The target is a BrnT family toxin from Verrucomicrobiales, or possibly one domain of it.

Target sequence: MEFDWLDASFDLSNITPKEIEESFEDPFAVRLLPDGEYAENNTRFFCLGRSVSNRSIFSLFWTDGKLYRVIVSREMTEEEQGLYERLKAQAV

Starting minibinder sequence: SKEENWAAFLRVMEKQQREGKSIREAIRELVEETGDPVFRYLLERLEGYPSPFDFAVALFEEAQQ

Predicted structure:
Amino acid sequence: MEFDWLDASFDLSNITPKEIEESFEDPFAVRLLPDGEYAENNTRFFCLGRSVSNRSIFSLFWTDGKLYRVIVSREMTEEEQGLYERLKAQAV
Amino acid sequence: SKEENWAAFLRVMEKQQREGKSIREAIRELVEETGDPVFRYLLERLEGYPSPFDFAVALFEEAQQ
């Protein structure tokens, strides 16, 4: 997984590129595709994941399968955190 | 509110993930199950977008404003 941070359009002073990348490598990370049959040609996705320090991060990102470009990341809202936890629990 | 719309859509995506349903089917079921008018609103808005994912991104971006 290779990230492109060169032209990042959002503030990275709070949540760092390293923390965001860690959240994509979370073994319980949730990648959201609204509809599988509409995923064809889709290049943007959501990711819910936790950093190594357990920071809960919600990201909108673009990928072509090789390169990843994060469009925006922020801490998960309470609702997003709940979704992550419920889906993680279901995977047991 | 735009935050409420996004939070409601997260519940739609959760149902899709858990049950393997389309976004449209998930919203319809949430309309019936909850009676919350937000889901009927989402169902109506969905039809104005080229795909459910374009709709999802729009709702997300609206909630960031």
């Amino acid at each position: 997984m290779e990230f492109d941070w060169l032209d990042a359009s959002f503030d990275l002073s709070n949540i760092t590129p390293k923390e965001i990348e860690e959240s994509f490598e979370d073994p319980f990370a949730v990648r959201l595709l609204p509809d599988g049959e509409y995923a064809e040609n889709n290049t943007r996705f959501f990711c819910l994941g936790r950093s190594v320090s357990n920071r809960s991060i919600f990201s909108l990102f673009w990928t072509d399968g090789k390169l990843y470009r994060v469009i925006v990341s922020r801490e998960m809202t309470e609702e997003e955190q709940g979704l992550y936890e419920r889906l993680k629990a279901q995977a047991v | 509110s735009k935050e409420e719309n996004w939070a409601a859509f997260l519940r739609v995506m959760e149902k899709q993930q858990r049950e393997g349903k389309s976004i449209r089917e998930a919203i319809r079921e949430l309309v019936e199950e909850t009676g919350d008018p937000v889901f009927r609103y989402l169902l109506e808005r969905l039809e104005g977008y080229p795909s459910p994912f374009d709709f999802a991104v729009a709702l997300f971006e609206e909630a960031q404003q």

All structures and binding outcomes here come from computation, and none has been measured.

Round 1 makes I27L/F53D, and predicted binding goes up relative to the starting design. Phe53, in the binder's fourth helix, lies against target Pro34, Asn42, Arg44 and Phe46. Asp53 instead meets target Thr43 and Arg44, forming a salt bridge with the arginine and a hydrogen bond to its backbone. Binder position 27, in the second helix, has no lasting target contact as either residue. Charge pairing is the likelier source of the gain, although neither edit is tested alone. This design becomes the reference.

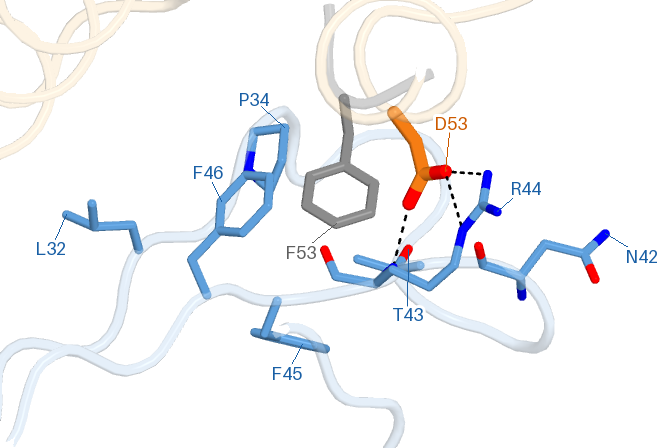
F53D beside target Pro34, Thr43, Arg44 and Phe46, with the old side chain in gray, the new one in orange and target residues in blue. The close-ups each come from a single predicted structure, whose polar contacts are dashed; only those that persist from model to model count as bonds in the text.

Round 2 makes I23Y/D53Y/D54Y, and modelled affinity falls far below the reference. Binder Asp53 and Asp54 both form salt bridges with target Arg44, which tyrosine cannot do. Tyr53 rests on target Pro34, and Tyr54 only grazes Asn41. In the binder's second helix, Tyr23 exchanges isoleucine's contact with Pro34 for a faint one with target Leu32. Binder Glu61 picks up Arg44, but apparently cannot compensate. The edits are dropped.

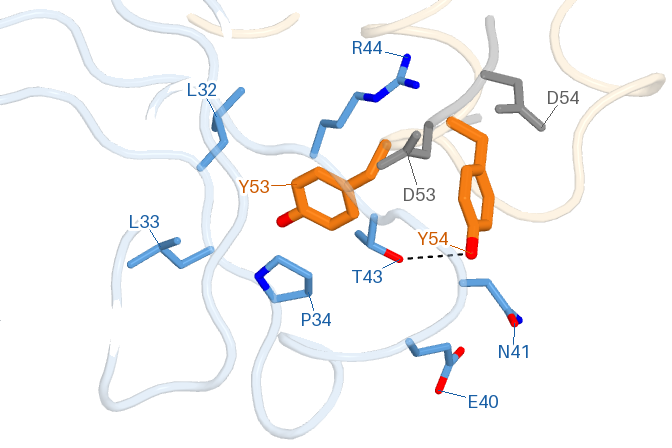
D53Y/D54Y with target Leu32, Pro34, Asn41 and Arg44.

Round 3, L10F/S51T/D54E, probably brings a large loss in predicted affinity. In the binder's first helix, Phe10 keeps leucine's contacts with target Glu80 and Leu83, leaves Glu79 and reaches Leu32 and Leu48. Thr51, in a binder loop, loses serine's contact with target Tyr38. Glu54 retains the negative charge but only brushes target Arg44, suggesting that the salt bridge depends on side-chain length too. No single edit can be blamed, and none is kept.

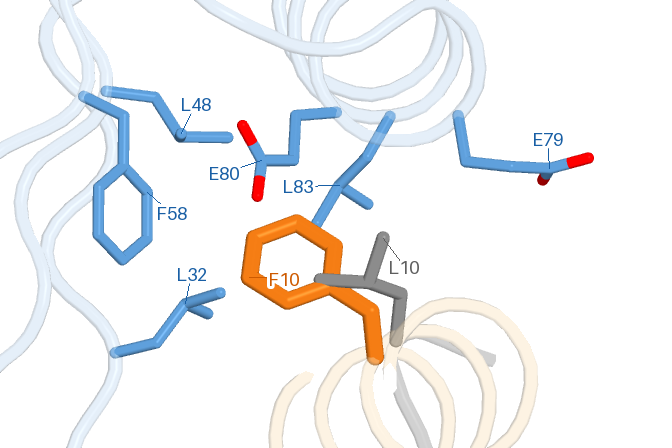
L10F among target Leu32, Leu48, Glu79, Glu80 and Leu83.

With A7E/I23T/F60Y in round 4, predicted binding stays about level. Tyr60, in the binder's fourth helix, covers the same hydrophobic strand residues as phenylalanine: target Phe46, Phe58, Leu60 and Val72. Binder Thr23 trades contact with target Pro34 for hydrogen bonds to Asp35, while Glu7 in the first helix puts a like charge beside target Glu79. Favorable and unfavorable effects may cancel. The reference is unchanged.

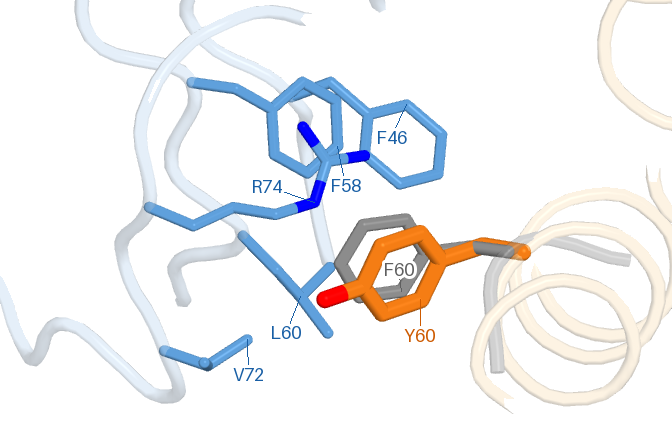
F60Y facing target Phe46, Phe58, Leu60 and Val72.

Round 5 tests M13N alone, and computed affinity diminishes. Met13, in the binder's first helix, spans target Leu32 and Phe46. The shorter, polar asparagine keeps Leu32 and hydrogen-bonds to the backbone of target Leu33, but no longer reaches Phe46. Binder Val57 and Gln64 also lose packing against target Leu60 and Arg74, respectively. Hydrophobic reach seems to be worth more here than the new hydrogen bond, and Met13 stays.

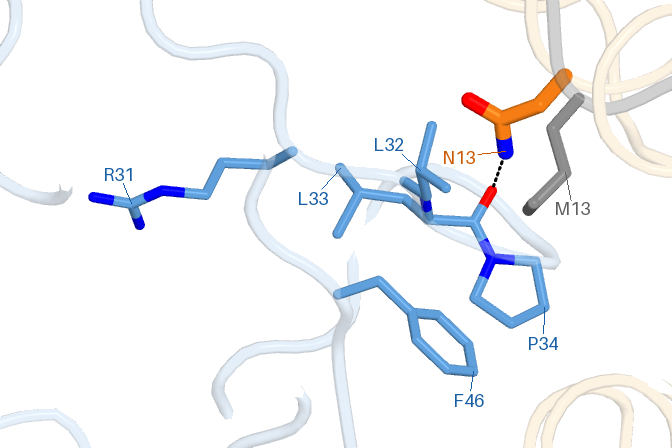
M13N near target Leu32, Leu33 and Phe46.

Round 6, A7K/Q17K/V38E, is probably a gain in modelled affinity. Binder Ala7 only skims target Glu79, whereas Lys7 lies against it with a complementary charge. Further along the first helix, Lys17 preserves glutamine's contact with target Leu32 and its hydrogen bond to the Arg31 backbone, and also reaches Leu87. Position 38, in the binder's third helix, stays clear of the target. Either lysine could contribute, but the edits are not separated. All three enter the reference.

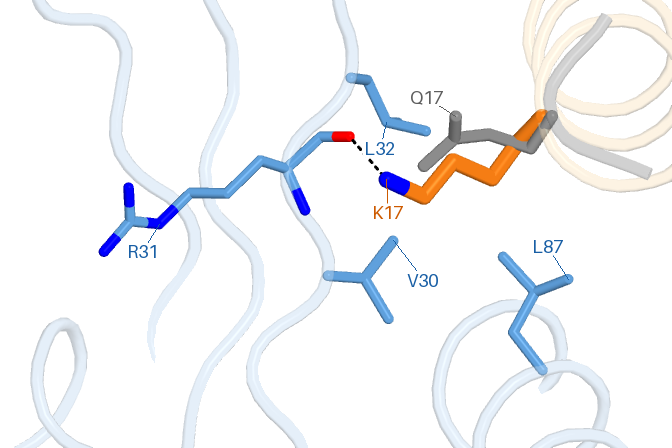
Q17K with target Val30, Arg31, Leu32 and Leu87.

In round 7, Q16A raises predicted binding. Gln16, in the binder's first helix, hydrogen-bonds to the backbone of target Leu33, while alanine makes no persistent contact. Binder Asp53 now touches Leu33, Glu14 reaches target Leu87, and Lys17 shifts from target Leu32 to Val30. Binder Leu10 leaves target Glu79, and Arg18 loses a hydrogen bond to target Gln90. The smaller residue may let its neighbors settle more favorably, though the contacts give no clear explanation. Q16A is carried forward.

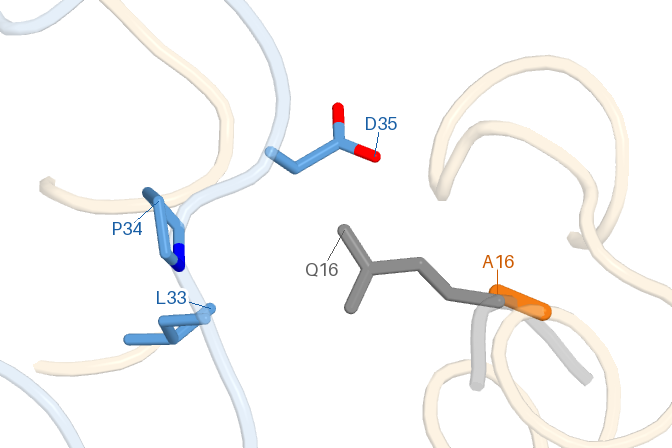
Q16A beside target Leu33, Pro34 and Asp35.

Round 8 makes E3R/R28K, and modelled affinity is essentially retained. Neither position 3, in the binder's first helix, nor position 28, in its second, engages the target consistently before or after. That probably explains why even a charge reversal has so little effect. The edits are not adopted.

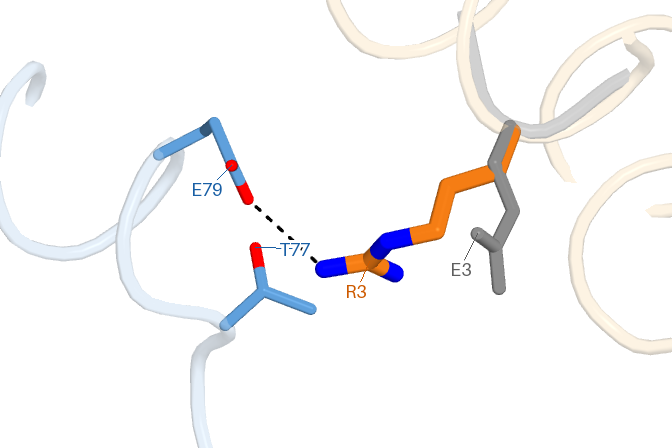
E3R with target Thr77 and Glu79.

Round 9, R18Q/D53Y/D54L, probably causes a large drop in predicted affinity. Gln18, in the binder's first helix, reproduces arginine's contacts with target Gln90. In the current reference, binder Asp53 sits along the target's Leu33–Asp35 loop and hydrogen-bonds to the Asp35 backbone. Tyr53 shifts toward target Leu32 and bonds to the Leu33 backbone instead. Binder Leu54 cannot sustain the salt bridge with target Arg44 and only grazes Thr43, while Met13 loses target Phe46. As in round 2, removing both aspartates is the likely cost, and the reference stands.

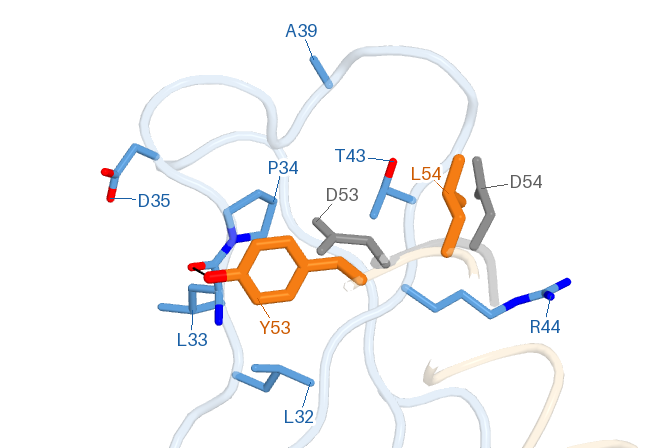
D53Y/D54L with target Leu32, Leu33, Pro34, Asp35, Thr43 and Arg44.

With K7L/P52F/D53N in round 10, predicted binding goes down. Binder Leu7 still touches target Glu79 but lacks the salt bridge that Lys7 makes in the reference. In the binder's fourth helix, Phe52 meets target Leu33 where proline met Asp35. Asn53 leaves that loop for target Thr43 and Arg44, hydrogen-bonding to the arginine. The lost charges and the rearranged loop contacts are both plausible causes. None of the edits is retained.

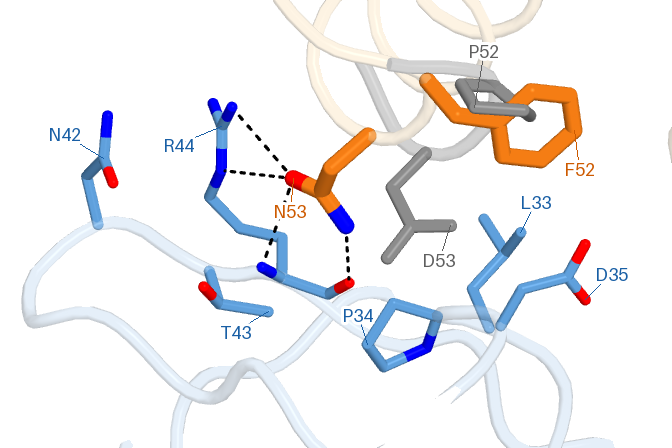
P52F/D53N with target Leu33, Pro34, Asp35, Thr43 and Arg44.

Round 11 tests F60W alone, and computed affinity declines from the reference. Binder Trp60 contacts target Phe46, Phe58, Leu60 and Val72, just as phenylalanine does. However, neighboring Val57 loses target Leu60, and the salt bridge between binder Lys7 and target Glu79 disappears. The larger ring may fit less well on a patch that a single ring already covers. Phe60 remains.

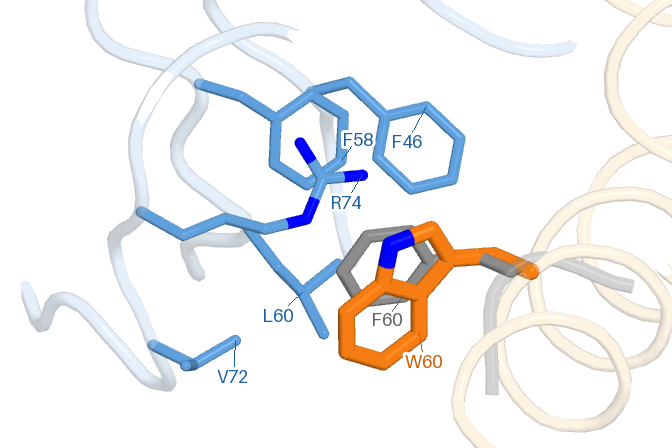
F60W facing target Phe46, Phe58, Leu60 and Val72.

Round 12 isolates R28K, which probably makes no real difference to predicted affinity. Both side chains are positive, and neither holds a target contact. Binder Leu10 regains target Glu79, and Lys17 moves from target Val30 back to Leu32, so these small shifts appear to matter little. The reference keeps Arg28.

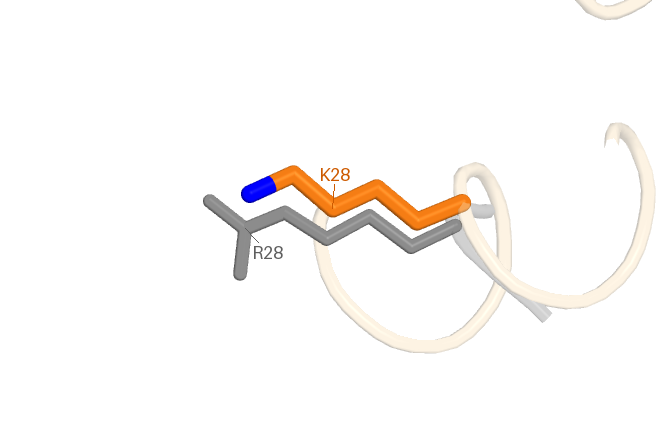
R28K, with no target residue near enough to be drawn.

In round 13, L10I/I23F/D53E lowers predicted binding. Binder Ile10 keeps target Glu80 and Leu83 and adds Glu79. Phe23 moves to target Pro34, giving up the packing and backbone hydrogen bond that binder Ile23 now has with Asp35. Glu53 forms a salt bridge with target Arg44 and touches Leu33 and Tyr38, but also leaves Asp35. Binder Met13 loses target Phe46 as well. The new salt bridge apparently does not offset these losses, and the edits are dropped together.

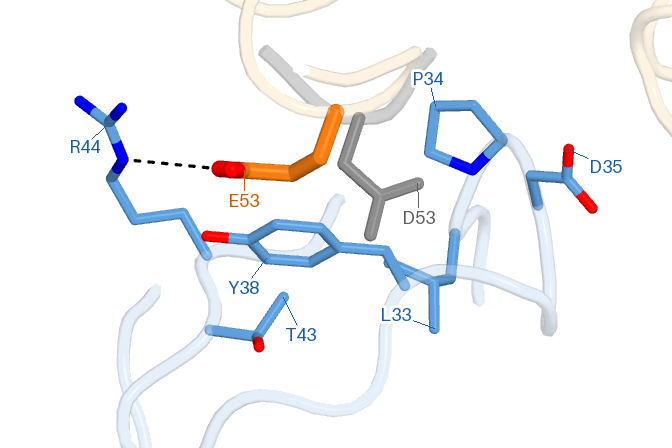
D53E near target Leu33, Asp35, Tyr38 and Arg44.

Round 14 makes D54Y/A56V, and modelled affinity is greatly diminished. Binder Tyr54 rests against target Arg44 but cannot pair with its charge. Ala56, also in the fourth helix, touches target Leu33 and Phe46, whereas the bulkier valine keeps only Phe46, and binder Met13 loses that residue. Crowding may add to the cost of the missing salt bridge. The reference is kept.

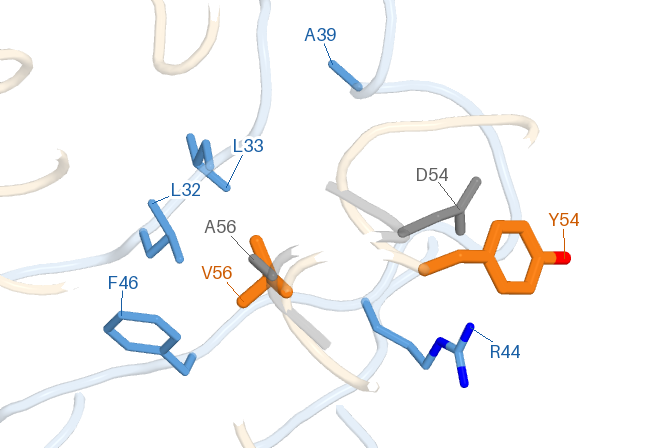
D54Y/A56V with target Leu33, Arg44 and Phe46.

Round 15, L10M/R18T/F60L, is probably a large loss in computed affinity. Binder Leu60 retains only target Phe58, leaving the rest of the hydrophobic patch that phenylalanine covers. Binder Met10 exchanges target Glu80 and Leu83 for Glu79, while Thr18 still touches and hydrogen-bonds to target Gln90. Reduced packing at binder positions 10 and 60 is the likeliest explanation, though their shares are unknown. The edits are discarded.

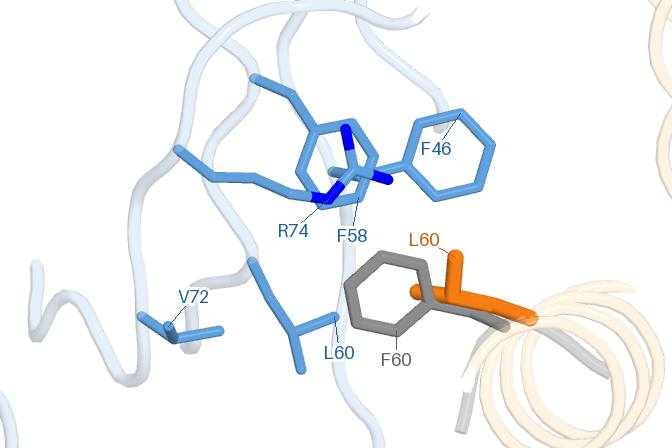
F60L facing target Phe46, Phe58, Leu60 and Val72.

With K15R in round 16, predicted binding stays put. Position 15, in the binder's first helix, keeps its charge and has no stable target contact in either form. The salt bridge from binder Lys7 to target Glu79 lapses without apparent cost, suggesting that it is not essential by itself. The edit is not adopted.

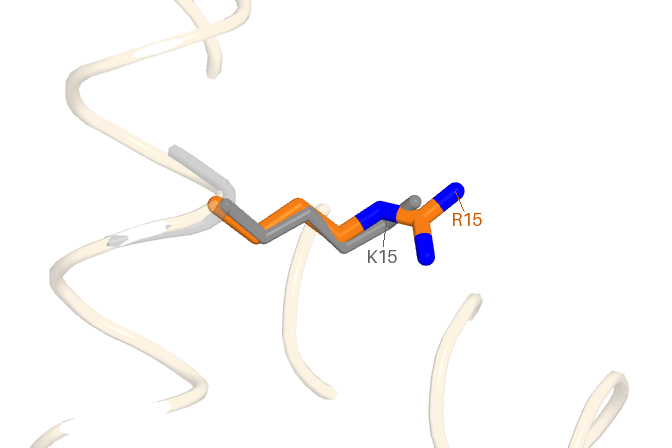
K15R, with no target residue within drawing range.

The best design is the reference from round 7, carrying A7K/Q16A/Q17K/I27L/V38E/F53D. It is predicted to bind far better than the starting design, and its interface is modelled with confidence.

Final sequence: SKEENWKAFLRVMEKAKREGKSIREALRELVEETGDPEFRYLLERLEGYPSPDDFAVALFEEAQQ

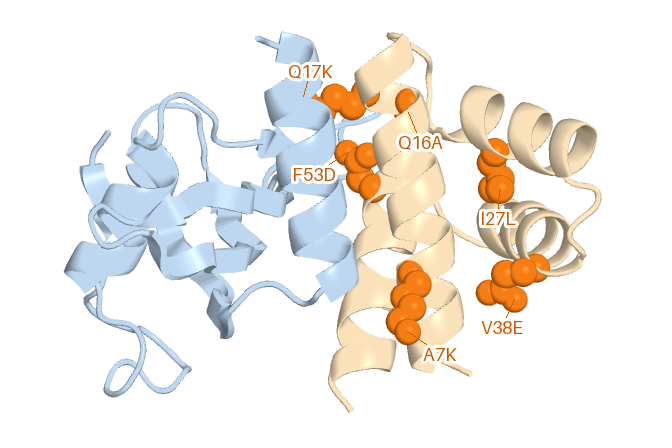
The final complex, with the target in pale blue, the binder in pale orange and side chains that differ from the start as orange spheres.

The predictions favor a binder that covers the target's hydrophobic strands with well-matched side chains. Binder position 60 suits a single aromatic ring over target Phe46, Phe58, Leu60 and Val72: phenylalanine is preferred to tryptophan, tyrosine appears tolerated, and leucine covers too little. Binder position 13 suits a long hydrophobic residue such as methionine, reaching target Leu32 and Phe46, rather than a short polar one. Binder Trp6, Ala56 and Val57 complete this surface, although Trp6 and Val57 are never varied.

Around that core, the predictions favor aspartate at binder position 54, paired with target Arg44, and at 53, beside the Leu33–Asp35 loop that binder Ile23 and Pro52 also touch. Every replacement of either aspartate, even by glutamate, accompanies a predicted loss, though always alongside other edits. Along the target's helical side, the favored design places Lys7 by Glu79, Leu10 on Glu80 and Leu83, Glu14 by Arg86, Lys17 by Leu87 and Arg18 by Gln90, with a small alanine at binder position 16. The changes to avoid, on these predictions, are removing the aspartates, enlarging or shrinking the ring at 60, and trading hydrophobic reach at 13 for a hydrogen bond.